# Designing a minibinder for an XkdX family protein

The target is an XkdX family protein from Paenibacillaceae, possibly a single domain of it.

Target sequence: MAIINSLKIAYATAIYRHGTKTFPEIFANYVEPVKEYAAVEYDNITLDRALASGWITQEEYDATVALKEAAAIGGDGSS

Starting binder, the initial reference: QSLADLAAELAKGGKPLSADAIVAVLASMPGVEDAFNPNAPGVVRNLPRGTRAARRRELRRNIRELRRLARQASRGSSARRRLERFIRRLERRL

A model of the two together, with the target as the first chain:
Amino acid sequence: MAIINSLKIAYATAIYRHGTKTFPEIFANYVEPVKEYAAVEYDNITLDRALASGWITQEEYDATVALKEAAAIGGDGSS
Amino acid sequence: QSLADLAAELAKGGKPLSADAIVAVLASMPGVEDAFNPNAPGVVRNLPRGTRAARRRELRRNIRELRRLARQASRGSSARRRLERFIRRLERRL
Repeated sequence: MAIINSLKIAYATAIYRHGTKTFPEIFANYVEPVKEYAAVEYDNITLDRALASGWITQEEYDATVALKEAAAIGGDGSS
Repeated sequence: QSLADLAAELAKGGKPLSADAIVAVLASMPGVEDAFNPNAPGVVRNLPRGTRAARRRELRRNIRELRRLARQASRGSSARRRLERFIRRLERRL
């Protein structure tokens, strides 16, 4: 089944930036794509705030950071 | 619980989402259209493609996707009208 990109972005925003949704509340097949999007598109400050605010769990945060680190290894790198 | 919860179960089962389901989910996230603002302050990306022009192109692609989904709904339906209204709000952010 195809991922609707607009819905993925909306879910990521609701979870990591707004705190109006949690991962159990979204479509299950969107969970990993949302984490991958957040790993690429959000800085560490945003991810840290989502954890500190209680919007995501430690496990969800750790998974997102791991994806961010994996993307950095394979990319052009940034300072 | 809600229409959004039912849509979540259908997506888990691999079934395509209807315009009604999409509208219900978007309605459960008020103000979410700001997620698509190509000029949003404070959004920092780790990739080199963070330019404003690239973000506008991405927004246009998302608008086209949503329009395709709206066309799948019956003409004159409430779901189609609400999705088209959401799309117009996105277009104002270009």

All structures and binding outcomes here are computed predictions, not assay results.

## Trial 1

Q: What does L17D/V32P/L66F do to the binder?

A: It is predicted to bind far worse, with no reliable pose. In the reference, loop residue L17 rests against target F27, L66 meets target S6, and V32 grazes target A10. A charge beside an aromatic ring, a proline in helix 3 or a bulkier residue 66 could each be responsible.

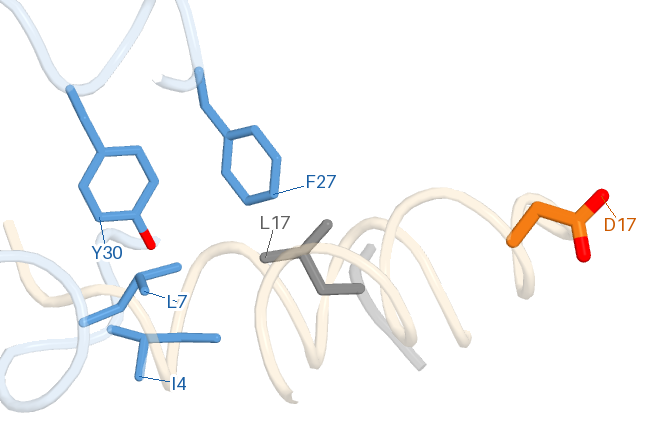
L17D, overlaid on the reference pose near target I4, L7, F27 and Y30, with the old side chain gray, the new one orange and target residues blue. Each close-up shows one of several predicted models, with close polar atoms joined by dashes; the description keeps to bonds found in a majority of the models.

## Trial 2

Q: How does D34Q/N46I/L66Y fare?

A: The predicted effect is strongly negative, and the binder cannot be placed with confidence. D34Q removes a negative charge near target R17, N46I makes a loop position near target V40 hydrophobic, and L66Y puts a ring where leucine met target S6. Their effects cannot be separated.

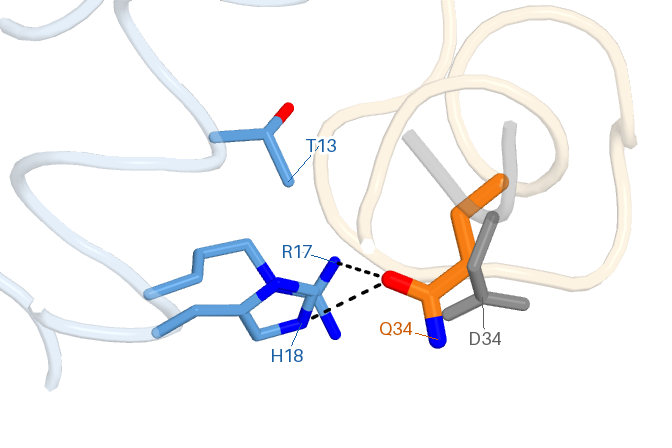
D34Q beside target T13, R17 and H18.

## Trial 3

Q: What follows from V32P/D34E/E58G/L66F?

A: The variant is predicted to bind far worse and has no dependable pose. Binder E58 only brushed target N5, I9 and Y37, but glycine may loosen helix 4, as proline may distort helix 3. D34E keeps its charge while lengthening the side chain. V32P/L66F recurs from trial 1, making that pair suspect.

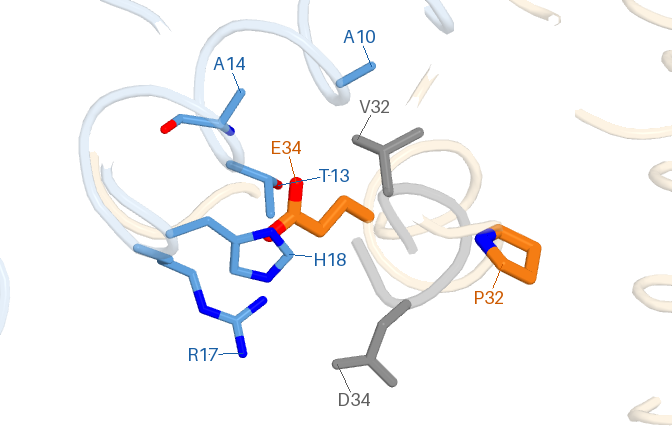
D34E and V32P, overlaid on the reference pose near target A10, T13, A14, R17 and H18.

## Trial 4

Q: What is the effect of the loop change V44A?

A: The predicted effect is negative. Valine sat against target D43, whereas the smaller alanine only skims target D43 and T46. Elsewhere, binder L26 gains contact with target S6, and a hydrogen bond to target N5 passes from binder N62 to E65. Reduced packing may explain the loss in this setting. The reference stays.

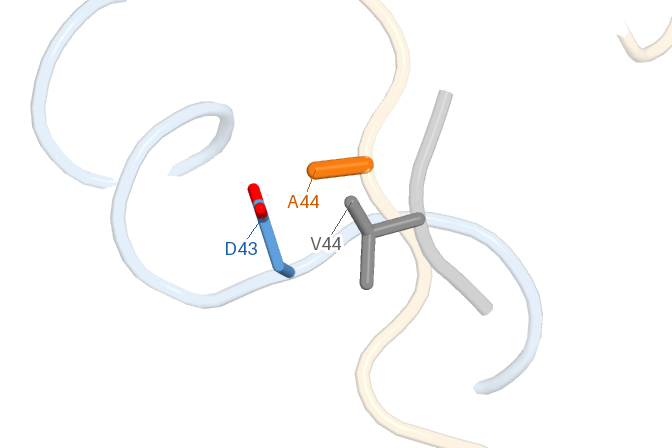
V44A beside target D43.

## Trial 5

Q: How does the binder respond to K12D/M29S/L47M/L66E?

A: It is predicted to bind far worse, and its placement becomes uncertain. Binder M29 lay against target A10, Y11 and K21, a span that serine is probably too short to cover. L66E puts a charge in place of the leucine next to target S6. Binder K12 and L47 had no lasting target contacts.

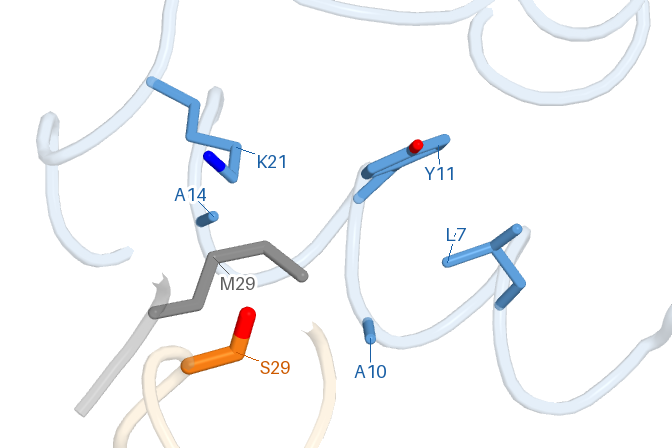
M29S near target L7, A10, Y11, A14 and K21.

## Trial 6

Q: What happens with S28E/N46S/N62Y?

A: The predicted effect is large and negative, leaving no trustworthy pose. N62, in binder helix 4, formed hydrogen bonds with target N5 and S6, the latter involving backbone. A bulky tyrosine may not fit this polar spot. Binder S28 and N46 made little or no contact, but cannot be ruled out.

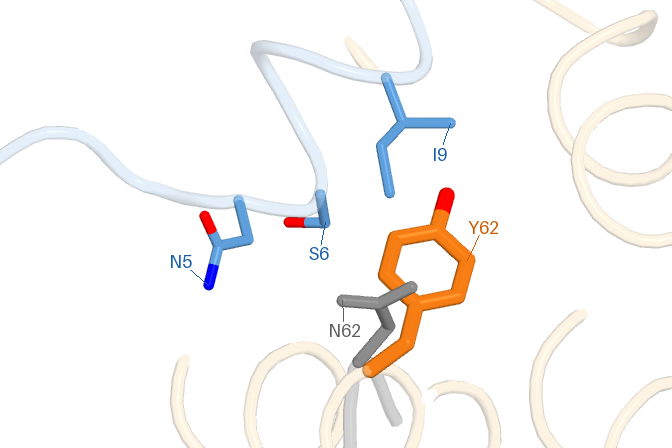
N62Y near target N5, S6 and I9.

## Trial 7

Q: Does V25A/V32L/L66K help or hurt?

A: It is predicted to bind far worse, without a well-defined pose. V25A trims a helix 2 residue touching target Y11 and F27, V32L adds bulk near target A10, and L66K brings a charge toward target S6. Every replacement of binder L66 so far accompanies a large predicted loss, though always with other changes.

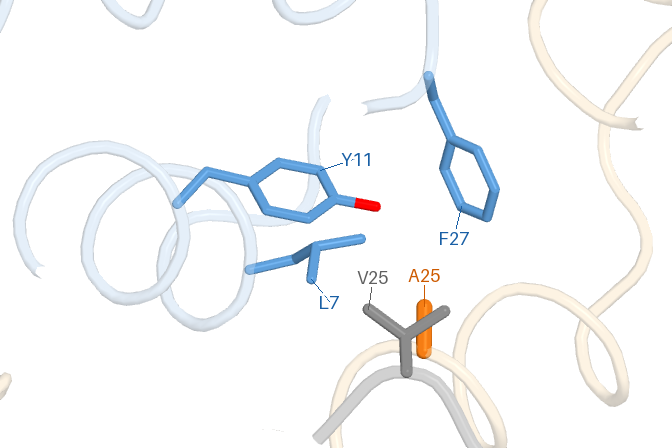
V25A near target L7, Y11 and F27.

## Trial 8

Q: What does the loop change M29V do?

A: The variant is predicted to bind worse. Methionine reached target A10, Y11 and K21, but valine retains only A10, and binder V25 also loses target F27. Both side chains are hydrophobic, so methionine's length and flexibility seem to matter. M29 stays.

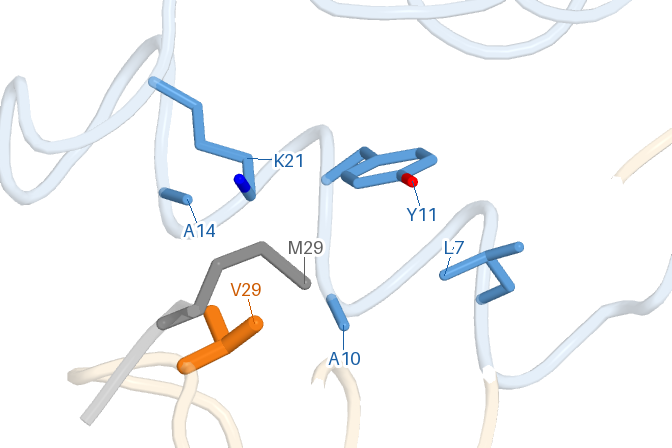
M29V near target L7, A10, Y11, A14 and K21.

## Trial 9

Q: How does the loop change R49G fare?

A: The predicted effect is about neutral. Neither arginine nor glycine keeps a contact with the target, so this charge appears to contribute little. The reference retains R49.

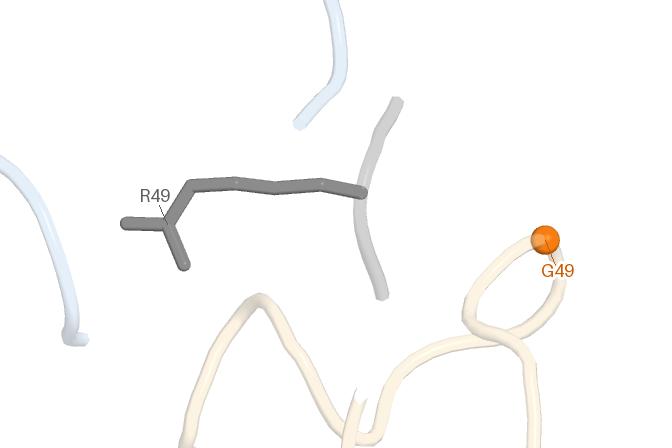
R49G, with the old binder overlaid on the new pose and no target residue close enough to draw.

## Trial 10

Q: What comes of D5A/L17Q/V44A/N46A?

A: The variant is predicted to bind better and becomes the reference. Binder Q17 keeps leucine's contact with target F27, while its amide allows a new hydrogen bond to target N29. Binder A5, A44 and A46 make no persistent contacts. Binder L10 takes over from A7 against target F27, and binder A35 gains target A10.

L17Q is a plausible contributor, but it is not isolated. V44A, unfavorable alone, is carried forward with the group.

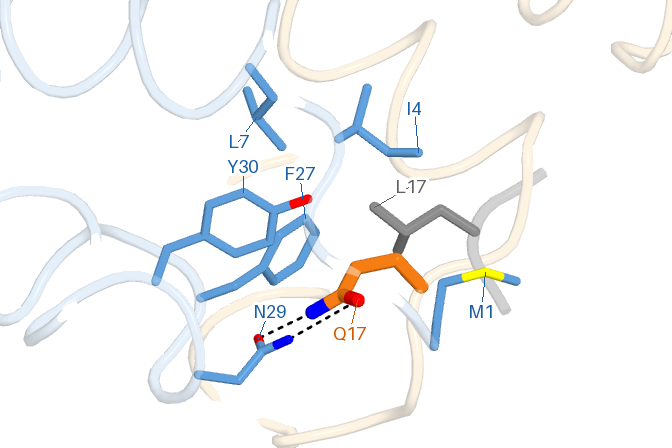
L17Q near target M1, I4, L7, F27, N29 and Y30.

## Trial 11

Q: What does G13K, in helix 1, do?

A: The predicted effect is positive, making this the new reference. Neither glycine nor lysine holds a target contact, so the benefit is probably indirect, perhaps through a firmer helix end. Target M1 now forms a backbone-to-backbone hydrogen bond with binder Q17 and rests against binder I22 and L69. Binder L10 loses target F27.

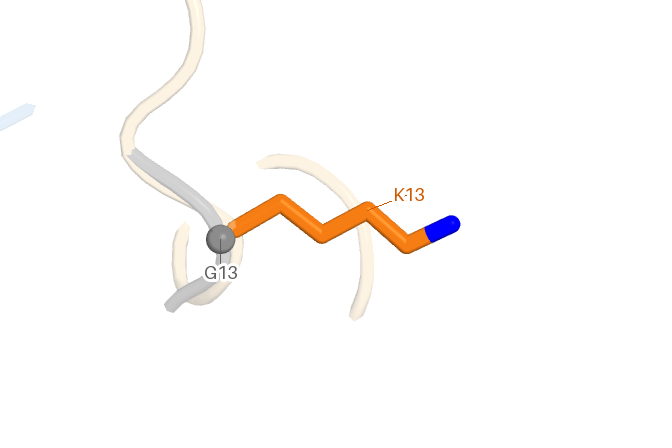
G13K, with no target residue close enough to draw.

## Trial 12

Q: How does A11L/A19M/R45L compare with the reference?

A: It is predicted to bind far worse. Binder A11 touched target F27, but the larger leucine does not, hinting at a poor fit. Binder M19 contacts target M1 more fully than alanine did, yet Q17 loses its backbone bond to M1, and binder L69 shifts from M1 to target I4. Binder position 45 has no sustained contact before or after.

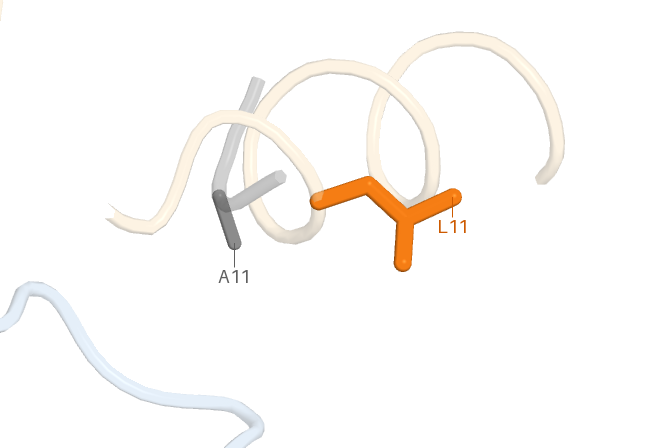
A11L, with the old binder overlaid on the new pose and no target residue close enough to draw.

## Trial 13

Q: What results from F36L/V43I/A46S/L69Y?

A: The predicted effect is strongly negative, and no reliable pose emerges. The ring of F36, in binder helix 3, covered target S6 and I9, and leucine may fill that space less well. L69Y could crowd target M1. V43I, at the fringe of target E41 and Y42, and A46S, out of contact, look milder.

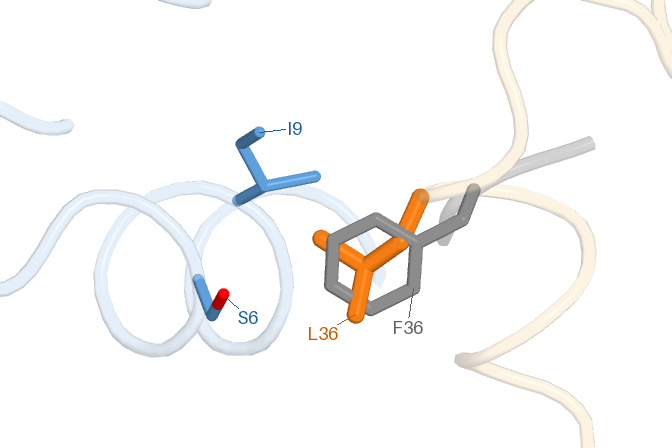
F36L beside target S6 and I9.

## Trial 14

Q: What is the outcome of A21I/V25W/E65N?

A: The binder is predicted to bind far worse and cannot be confidently positioned. A21I and V25W both add bulk near target F27, possibly overfilling the space. Binder E65 lay against target I4 and N5, hydrogen bonding to the backbone of N5 and S6 and to the S6 side chain. The shorter, neutral asparagine may not sustain that network.

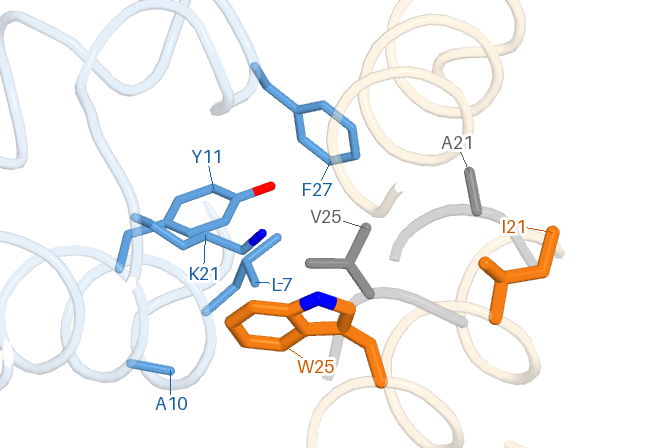
V25W and A21I near target L7, A10, Y11, K21 and F27.

## Trial 15

Q: What does Q17M/I22F/D34W do?

A: The predicted effect is large and negative, with the pose left unresolved. Q17M removes the amide that bonded to target N29. I22F enlarges a residue nestled against target M1, I4 and L7. By this stage binder D34 forms a salt bridge with target R17 and hydrogen bonds with R17 and H18, and tryptophan cannot replace its charge. Any of these could matter.

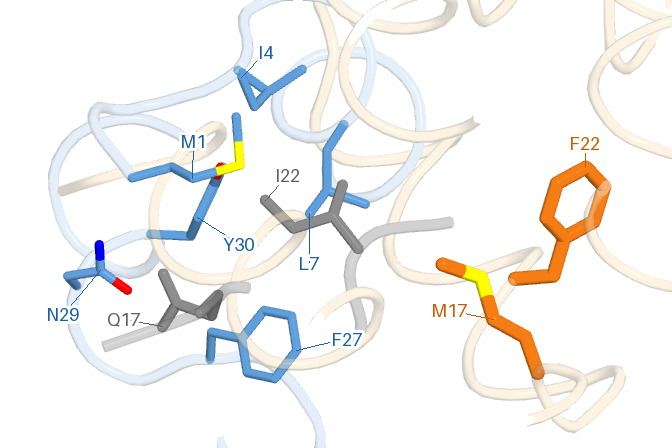
I22F and Q17M, overlaid on the reference pose near target M1, I4, L7, F27, N29 and Y30.

## Trial 16

Q: How does E9S/V25A/F86L fare?

A: It is predicted to bind better and becomes the reference. Binder A25 keeps target F27 and trades Y11 for L7, perhaps letting helix 2 settle differently. Binder positions 9 and 86 have no regular target contact before or after, so the contacts cannot apportion the gain. V25A also appeared in trial 7, suggesting that the loss there owed more to its companions or the earlier background.

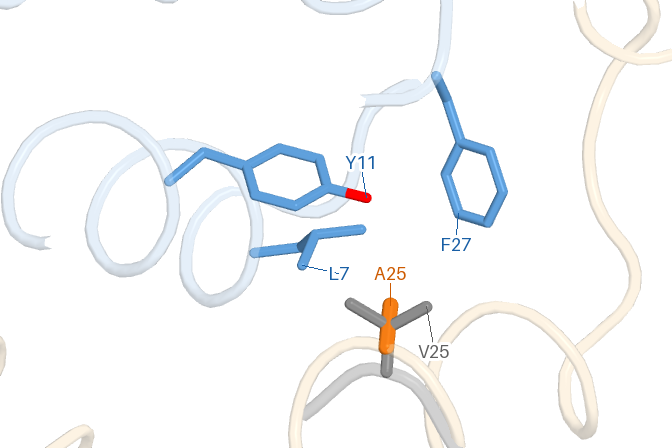
V25A near target L7, Y11 and F27.

## The final design

The best design comes from trial 16 and carries D5A/E9S/G13K/L17Q/V25A/V44A/N46A/F86L. It is predicted to bind far better than the start, with a confidently modelled interface.

Final sequence: QSLAALAASLAKKGKPQSADAIVAALASMPGVEDAFNPNAPGVARALPRGTRAARRRELRRNIRELRRLARQASRGSSARRRLERLIRRLERRL

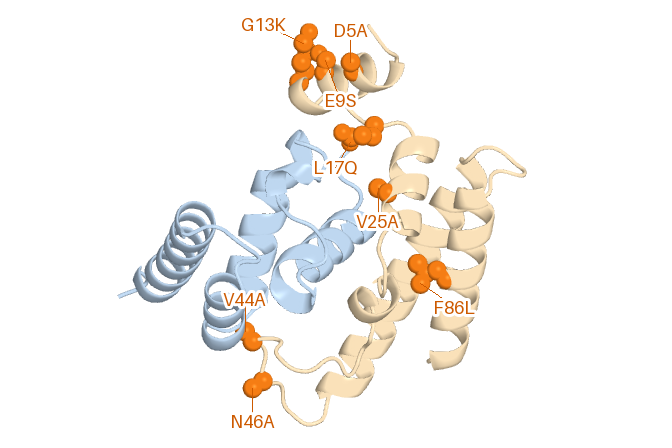
The final complex, with the target pale blue, the binder pale orange and side chains that differ from the start as orange spheres.

## What this target wants from a binder

The predictions favor hydrophobic side chains of fitting size along the target's N-terminal region. Binder I22, A25 and L26 gather around target L7, with A25 also reaching F27. Long, flexible M29 spans target A10, Y11 and K21. Small A35 and aromatic F36 cover target I9, while binder L66 and L69 meet target S6 and M1, respectively.

Polar partners complete the modelled interface. Binder Q17 bonds to target N29 and the M1 backbone, acidic D34 pairs with target R17 and H18, and E65 bonds to target N5 and S6. In the final model, binder R45 and the A44 backbone also engage target E41.

The predictions argue most directly against shortening binder M29. With less certainty, since these changes came in groups, they disfavor extra bulk at binder positions 11, 21, 22, 25, 62 and 69, proline at 32, aspartate at 17, rings or charges at 66, and replacing D34, F36 or E65.